The target was the HicB-like antitoxin of toxin-antitoxin system domain-containing protein from Hyphomicrobiales, possibly a single domain of it.

Target sequence: MRVVALIHKDDGTDYGVSFPDFPGCISGGASLDEALARSTEALNAHIAVMLEDGDPIPTPRALDDLKADPDYAVDFDGAVIATVPAFVAGRRSQRVNVTIDGDLLEEIDAAAKAFPGGRSGFLAQAAREKIANAR

Starting minibinder sequence: MKKFFNFFRPNFKIKDFRYLLKNLAAQKKAYGKLNAWQLFFLFQALERLKENYPDAEELFKEMLEIAELSDDENAEEIIETIKEILKEVKERR

The two are predicted to dock like this:
């Protein structure tokens, strides 16, 4: 999914980045390119923490909808507009077929009963942990 | 930096402050310092937290930790303000 980002720069400052649909998600950098690259990392880390906490992920609004919202109209004043890619499991999920040992599958489903997202959520989290540990 | 950011409006919730603080801590760890916009956002969040959630001691402690990691002279005022708030919160308990 793509998320609208607002890029801010005053004379004598670096670049600041905010996300109207993700309050508290900010980034920045010494150049436009650096600010955008760091924004991708910040947004995806923010979403990862939301998923870990079990919080609902907001649906990113289109630019025209955000500009029409009087609560956010002033945030666009003087800002450069960009879109930043976000990688959310559940939002960009693909249906896949896998083969898993039957006894292991029973263990997975038992563990996933209390897990957010059930079988799919449990498997995704386990894969993320395995990927992180392979580094 | 001017009157820019409605995303710190009255509907900015406790969990949004927690996410901001985690975001800032990660960026400080990754890049070594916070830039002027990140310090400005921290100050805006402090003002909103003080106004809307004056007894949120844990969040003020987290803000203090991030501000103290900054080693930036612009953070000194923020640090002293947070310390004063924490003293007042403890006295009310």
């Amino acid at each position: 999914m793509r998320v609208v980002a607002l890029i801010h720069k005053d004379d004598g400052t670096d670049y600041g980045v905010s996300f109207p649909d993700f309050p508290g998600c900010i980034s920045g950098g010494a150049s436009l390119d650096e600010a955008l690259a760091r924004s991708t990392e910040a947004l995806n880390a923010h979403i990862a923490v939301m998923l870990e906490d079990g919080d609902p992920i907001p649906t990113p609004r289109a630019l025209d909808d955000l500009k029409a919202d009087p609560d956010y109209a002033v945030d666009f004043d003087g800002a450069v507009i960009a879109t930043v890619p976000a990688f959310v499991a559940g939002r960009r999920s693909q249906r896949v077929n896998v083969t898993i040992d039957g006894d292991l599958l029973e263990e997975i489903d038992a563990a996933a009963k209390a897990f957010p997202g059930g079988r799919s959520g449990f498997l995704a989290q386990a894969a993320r942990e395995k990927i992180a540990n392979a580094r | 930096m001017k009157k820019f950011f409605n995303f710190f409006r009255p509907n900015f919730k406790i969990k949004d402050f927690r996410y901001l603080l985690k975001n800032l801590a990660a960026q400080k760890k990754a890049y070594g310092k916070l830039n002027a916009w990140q310090l400005f956002f921290l100050f805006q969040a402090l003002e909103r937290l003080k106004e809307n959630y004056p007894d949120a001691e844990e969040l003020f402690k987290e803000m203090l930790e991030i501000a103290e990691l900054s080693d930036d002279e612009n953070a000194e005022e923020i640090i002293e303000t947070i310390k004063e708030i924490l003293k007042e919160v403890k006295e009310r308990r």

All structures and binding outcomes described here were computed rather than measured.

## Round 1

The starting design, as the initial parent sequence, received p.Tyr19Ala/p.Leu24Phe/p.Tyr31Met, all in its first helix. Tyr19 had rested on target His46, Val49 and Met50 and hydrogen-bonded to Asp55. Leu24 had touched target Ile26, and Tyr31 had lain against target Arg38 while hydrogen-bonding to Glu41.

When introduced into this binder, the mutations severely impaired predicted binding and were discarded. The variant could not be placed reliably on the target. Removing both tyrosines plausibly cost packing and hydrogen bonds, but no single mutation could be blamed.

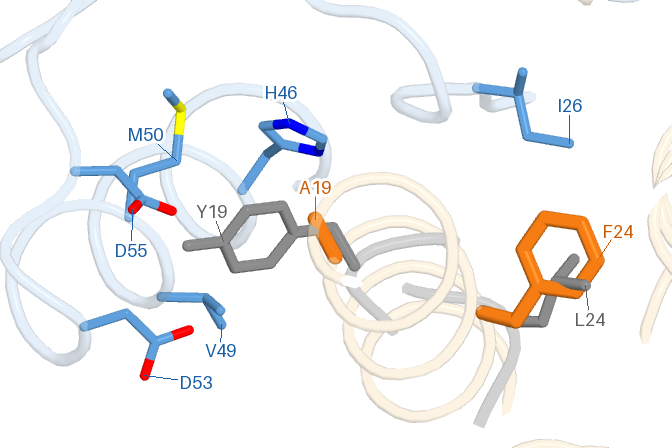
Mutations p.Tyr19Ala/p.Leu24Phe near target Ile26, His46, Val49, Met50 and Asp55, with old side chains gray, new ones orange and target residues blue. Throughout, dashed lines are the polar contacts of just the one model drawn; the description keeps to bonds found in a majority of the models.

## Round 2

In p.Asn6Lys/p.Lys15Ser/p.Asn23Asp, Asn6 of the binder's N-terminal loop had contacted target Asp71, Val74 and Asp75. In the first helix, Lys15 had touched target Asp55, and Asn23 had hydrogen-bonded to the target's Ile26 backbone.

The set was likely a major setback and was dropped. No dependable binding geometry emerged. Aspartate cannot donate a side-chain hydrogen bond as asparagine does, and the added negative charge may have suited this acidic target poorly.

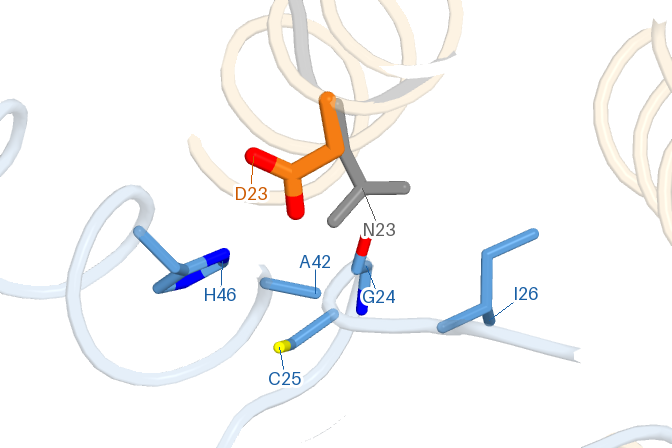
Mutation p.Asn23Asp, laid onto the parent's pose, near target Gly24, Cys25, Ile26, Ala42 and His46.

## Round 3

Mutation p.Phe5Tyr added a hydroxyl to a binder loop residue that had packed against target His8.

For this variant, binding probably persisted unchanged, and the parent sequence was kept. Tyr5 retained His8 and reached target Asp75, while binder Phe7 exchanged target Ile26 for Asp75. Either ring apparently served.

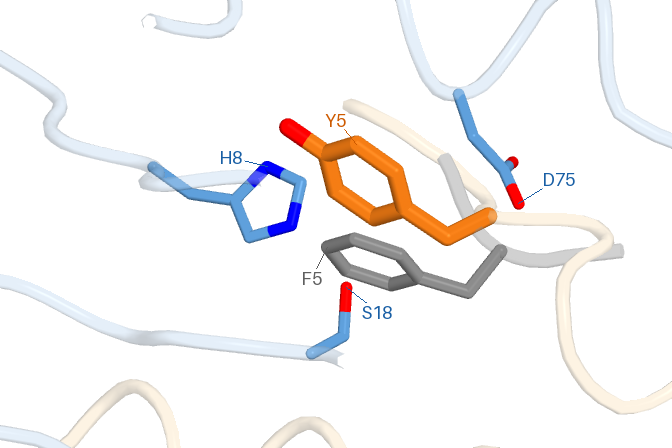
Mutation p.Phe5Tyr with target His8, Ser18 and Asp75.

## Round 4

The mutations were p.Asp16Thr/p.Lys22Tyr/p.Asn35Gln. In the first helix, Asp16 had touched target Pro23, and Lys22 had formed a salt bridge with target Asp53. Asn35, in the following loop, had contacted target Asp14 and hydrogen-bonded to the Tyr15 backbone.

The set underperformed the parent sequence in the prediction and was not retained. Thr16 still touched Pro23, Tyr22 leaned on target Val49, and Gln35 bonded to target Arg38 instead. The pose shifted, and binder Asn6 lost its hydrogen bonds. Losing the salt bridge or the short asparagine's backbone bond may have contributed.

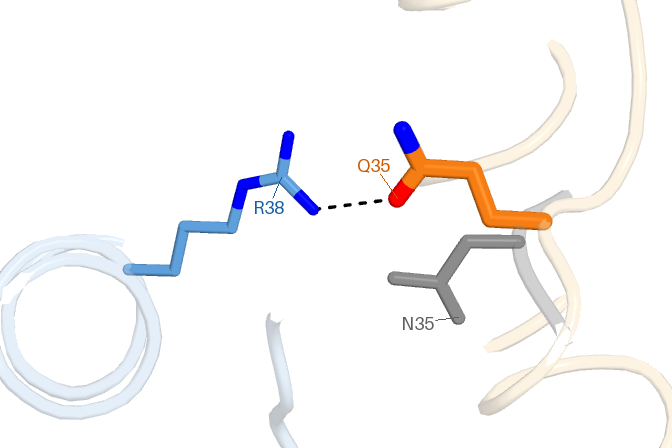
Mutation p.Asn35Gln near target Arg38, with the old binder laid onto the new pose.

## Round 5

Mutation p.Phe43Leu altered a second-helix residue that had made no consistent contact with the target.

The variant and the parent sequence were predicted to bind about equally, so the parent stayed. Leu43 also remained off the interface, which probably explained the tolerance. Elsewhere, binder Gln38 and Phe41 gained contacts, while Phe5 and Asn6 lost some.

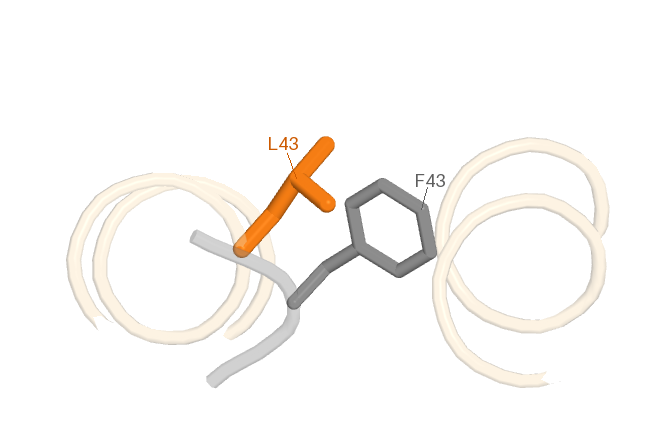
Mutation p.Phe43Leu, with no target residue close enough to be drawn.

## Round 6

Mutation p.Phe12Gln replaced a binder loop residue that had covered target Pro23 and Gly24.

The computed verdict was an equivalent binder, and the mutation was not adopted. Gln12 touched only Pro23, but binder Phe8 now contacted both target residues, perhaps compensating for the missing ring.

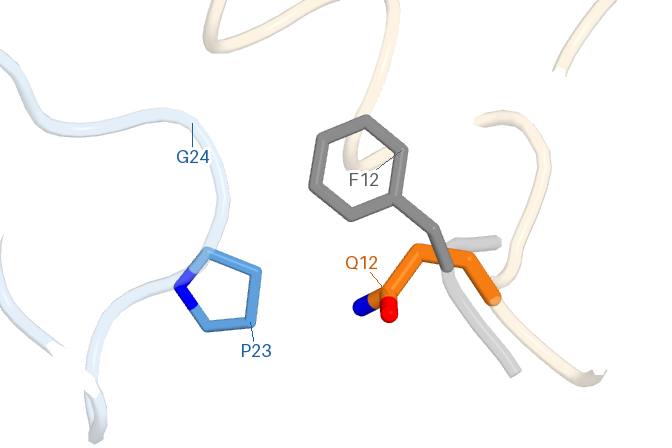
Mutation p.Phe12Gln with target Pro23 and Gly24.

## Round 7

Mutation p.Tyr31Arg was tested alone, removing the binder ring that lay on target Arg38 and the hydroxyl that bonded to Glu41.

When introduced, it impaired predicted binding and was rejected. Arg31 still touched Arg38 but brought like charges together and did not bond to Glu41. Tyrosine probably suited this site because it could engage both oppositely charged target residues while remaining neutral.

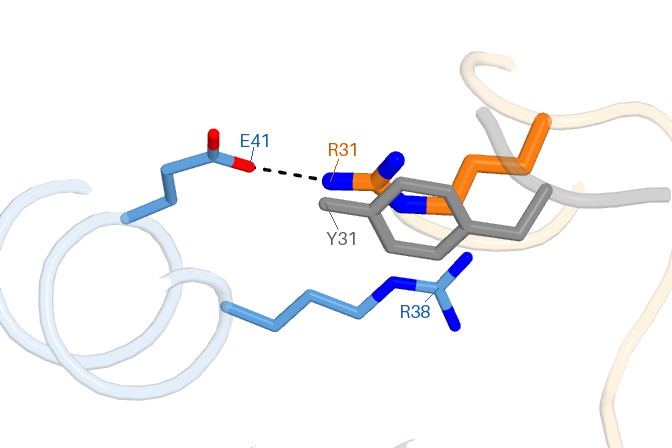
Mutation p.Tyr31Arg with target Arg38 and Glu41.

## Round 8

The set p.Phe4Asp/p.Phe5Tyr/p.Lys83Glu changed the N-terminal loop and fourth helix. Phe4 had only grazed target Val74, Phe5 had packed against target His8, and Lys83 had lacked a lasting target contact.

The set was likely an improvement, and the variant became the parent sequence. Asp4 and Glu83 made little or no contact. Tyr5 packed on target His8, Val74 and Asp75 and hydrogen-bonded to the Asp77 backbone, while binder Lys2 gained a salt bridge with Asp77. The loop may have settled more favorably, but since p.Phe5Tyr alone had been neutral, the gain presumably required at least one accompanying mutation.

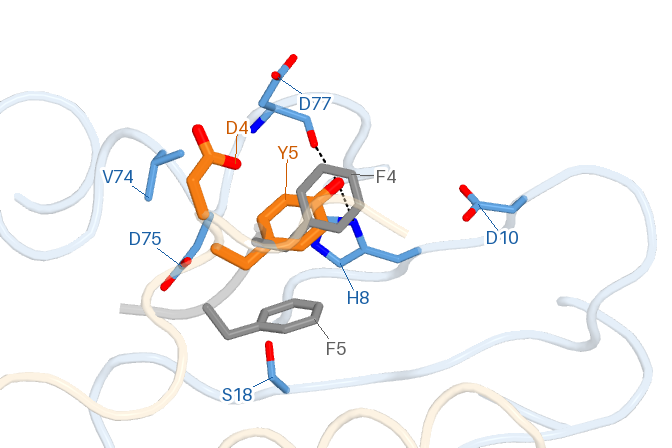
Mutations p.Phe4Asp/p.Phe5Tyr near target His8, Val74, Asp75 and Asp77.

## Round 9

Mutation p.Arg9Pro replaced a binder loop residue that had packed on target Asp71 and Tyr72 and hydrogen-bonded to the latter.

For this variant, binding probably improved, and it was carried forward as the parent sequence. Pro9 kept the packing but not the hydrogen bond, so its contacts did not explain the gain. Proline restricts backbone motion and may have held the loop closer to its bound shape.

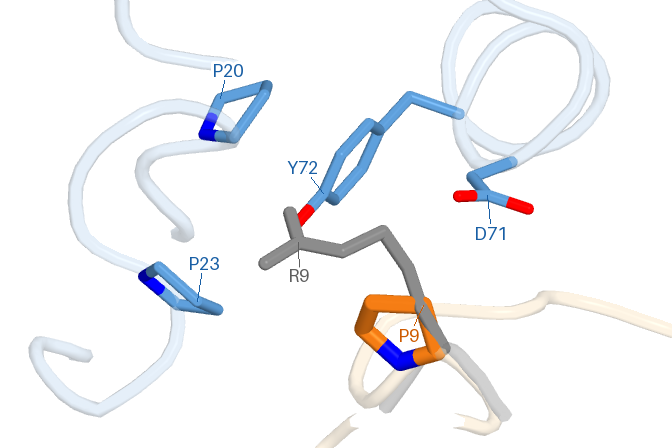
Mutation p.Arg9Pro with target Pro20, Pro23, Asp71 and Tyr72.

## Round 10

Mutation p.Ala30Lys placed a long, positive side chain at a first-helix position that had not steadily touched the target.

The variant underperformed the parent sequence in the prediction and was set aside. Lys30 formed a salt bridge with target Glu41, but binder Tyr5 lost its bond to target Asp77, and binder Asn23 its packing on target Ile26. An exposed ion pair often yields little because both charges are already well hydrated, and this one perhaps failed to offset those losses.

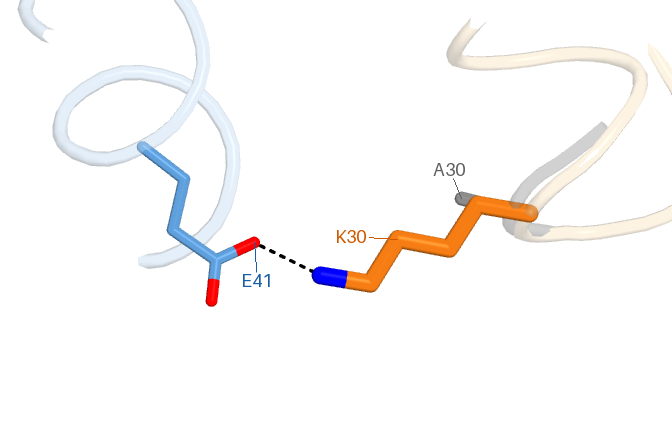
Mutation p.Ala30Lys with target Glu41.

## Round 11

The pair p.Tyr19Arg/p.Leu20Phe changed neighbors in the first helix. Tyr19 had packed on target His46, Val49 and Met50 and, in this parent, hydrogen-bonded to Asp53 and Asp55. Leu20 had contacted target Gly24 and Ile26.

The variant was predicted to bind much more tightly than the parent sequence and replaced it. Arg19 preserved the packing and formed salt bridges with both aspartates. Phe20 rested on Ile26, and binder Phe7 gained a backbone-to-backbone hydrogen bond with Gly24, although Tyr5 lost His8 and Asp77. Arginine plausibly fitted because its hydrocarbon stem covered the nonpolar patch while its charged tip reached the acidic rim. Its contribution was not separated from that of Phe20.

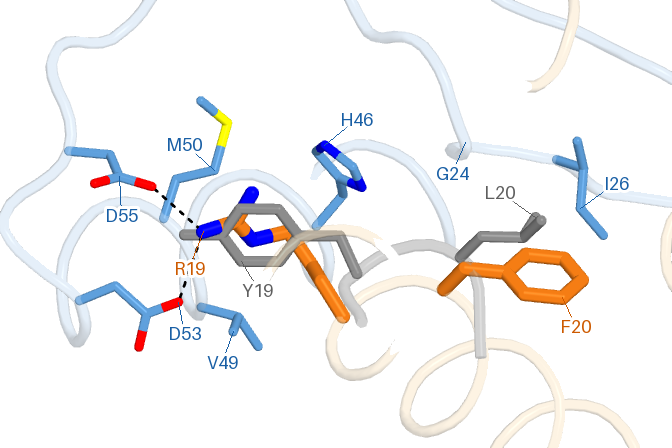
Mutations p.Tyr19Arg/p.Leu20Phe near target Gly24, Ile26, His46, Val49, Met50, Asp53 and Asp55.

## Round 12

The set p.Phe7Tyr/p.Phe20His/p.Tyr31Phe exchanged binder rings. Phe7 had packed on target His8, Ser18 and Asp75 and bonded through its backbone to Gly24. Phe20 had covered target Ile26, and Tyr31 had engaged target Arg38 and Glu41.

The computed verdict was a greatly impaired binder, and the parent sequence stood. Tyr7 gained a hydrogen bond to His8 but lost Asp75. His20 left Ile26 to bond with the Gly24 backbone, and Phe31 kept Arg38 but lost Glu41. The new polar contacts seemingly did not repay the lost packing and tyrosine hydrogen bond.

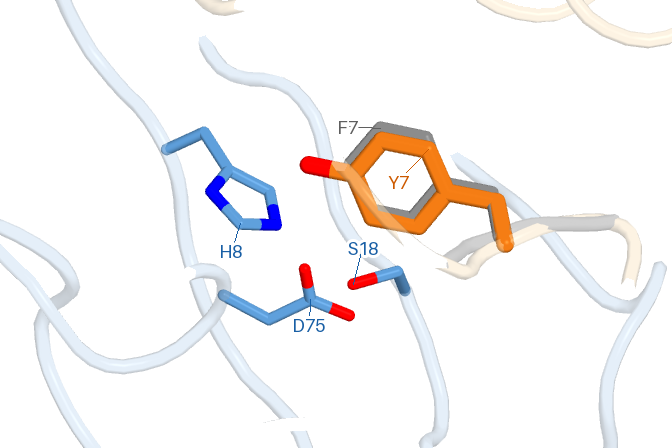
Mutation p.Phe7Tyr with target His8, Ser18 and Asp75.

## Round 13

Mutation p.Phe41Tyr modified a second-helix ring that had lain on Gly16, Val17 and Ile26 in the target's strands.

When introduced, it had no appreciable effect on predicted binding and was not kept. Tyr41 retained Gly16 and Ile26 and hydrogen-bonded to the Val17 backbone. That bond may only have repaid the cost of removing the hydroxyl from water.

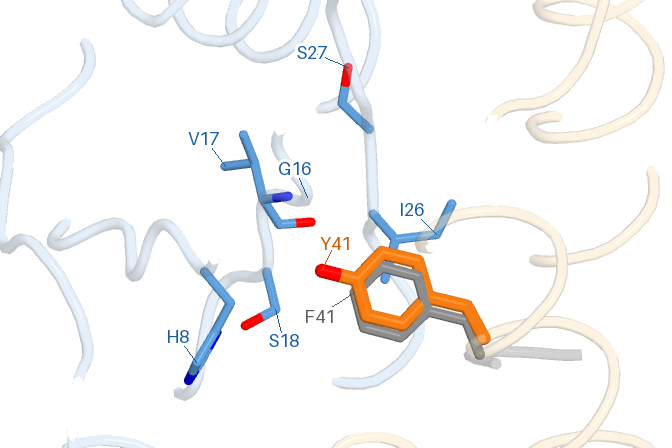
Mutation p.Phe41Tyr near target Gly16, Val17, Ser18 and Ile26.

## Round 14

In p.Phe12Trp/p.Tyr31Phe, binder Phe12 had covered target Pro23 and Gly24, and binder Tyr31 had contacted target Arg38 and Glu41.

The pair was likely a large setback and was discarded. Trp12 reached no additional target residues, Phe31 again lacked the Glu41 bond, and binder Asn23 lost its hold on target Ala42. The missing hydroxyl was a suspect shared with round 12, although tryptophan's bulk could also have mattered.

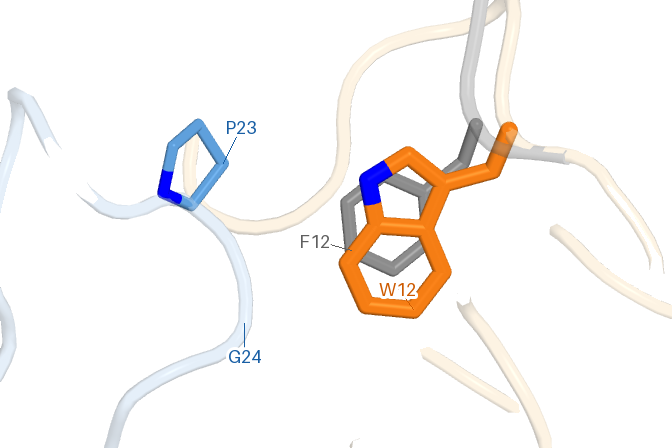
Mutation p.Phe12Trp with target Pro23 and Gly24.

## Round 15

The mutations were p.Asn6Arg/p.Tyr31Arg. Binder Asn6 had touched target Tyr72 and hydrogen-bonded to the Asp71 backbone and, through its own backbone, to Asp75. Tyr31 had again engaged target Arg38 and Glu41.

For this variant, binding probably deteriorated, leaving the parent sequence in place. Arg6 traded the Asp71 backbone bond for a salt bridge. Arg31 paired with target Glu34 but remained beside Arg38, and binder Asn23 lost target Ala42. As in round 7, repulsion and loss of the Glu41 bond could have accounted for the decline, so the effect of Arg6 remained unclear.

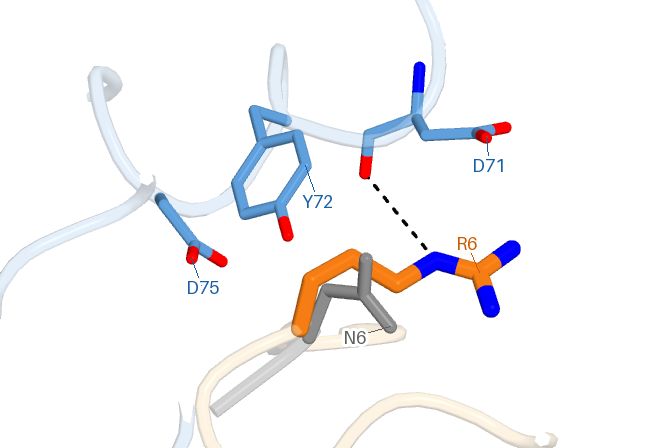
Mutation p.Asn6Arg with target Asp71, Tyr72 and Asp75.

## Round 16

In p.Phe12Tyr/p.Gln27Trp, binder Phe12 had packed on target Pro23 and Gly24. Gln27, in the first helix, had touched target Ser27 and hydrogen-bonded to the Ile26 backbone.

The pair substantially underperformed the parent sequence in the prediction and was rejected. Tyr12 bonded to the Pro23 backbone but left Gly24. Trp27 spread over target Ser27, Gly28 and Arg38 without the Ile26 bond, and binder Asn23 lost target Ala42. The bulky indole may have disturbed the helix's fit against the strand edge, though neither mutation was tested alone.

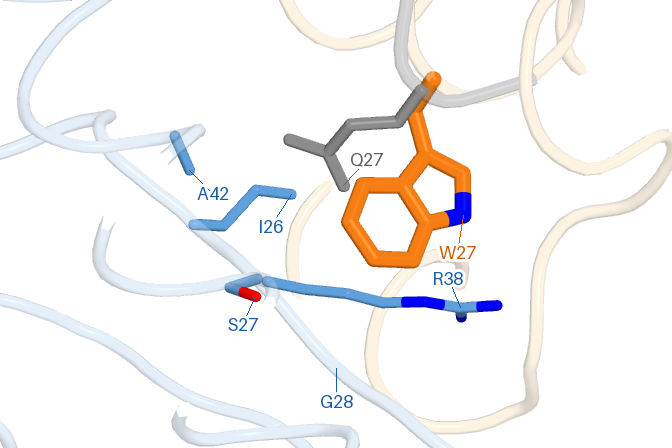
Mutation p.Gln27Trp near target Ile26, Ser27, Gly28, Arg38 and Ala42.

## Final design and target preferences

The best design came from round 11 and carried p.Phe4Asp/p.Phe5Tyr/p.Arg9Pro/p.Tyr19Arg/p.Leu20Phe/p.Lys83Glu. It had a confidently modelled interface and was predicted to bind far better than the starting design.

Final sequence: MKKDYNFFPPNFKIKDFRRFLKNLAAQKKAYGKLNAWQLFFLFQALERLKENYPDAEELFKEMLEIAELSDDENAEEIIETIEEILKEVKERR

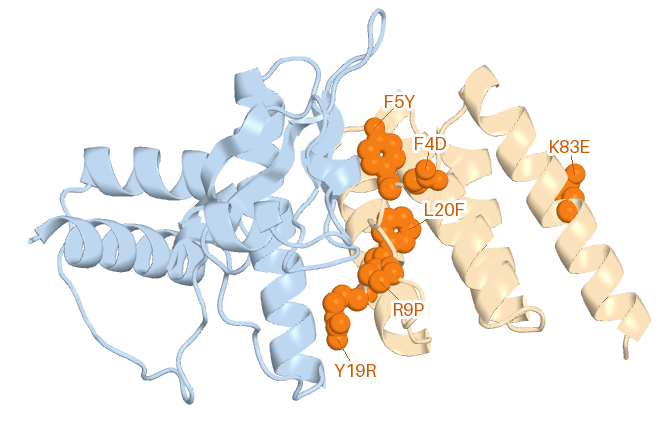
The final complex, with the target pale blue, the binder pale orange and side chains that differ from the start as orange spheres.

In the binder's first helix, the predictions favored a long, positive side chain at position 19, spanning target His46, Val49 and Met50 to reach Asp53 and Asp55, together with a nonpolar ring at 20 over target Ile26. Lys15 and Lys22 complemented the same acidic rim. The best design kept amides at 23 and 27 for the target's Ala42 and Ile26 backbones, and tyrosine at 31 for target Arg38 and Glu41.

In the N-terminal loop, the predictions favored proline at 9, with Asn6 supplying hydrogen bonds and aromatics at 5 and 7 packing around target His8, Val74 and Asp75. Binder Asn35, Trp37 and Phe41 covered the target's His8 to Val17 region, although Trp37 was never varied. Glutamine at 12, tyrosine at 41 and leucine at 43 were tolerated without predicted gain.

The predictions disfavored arginine at 31 and lysine at 30. Every variant lacking Tyr31 fared worse, as did combinations that removed an amide at 6, 23, 27 or 35, placed histidine at 20 or enlarged the ring at 12, although those effects were not isolated. Overall, the predictions favored new charges that preserved packing and existing polar partners over salt bridges gained at their expense.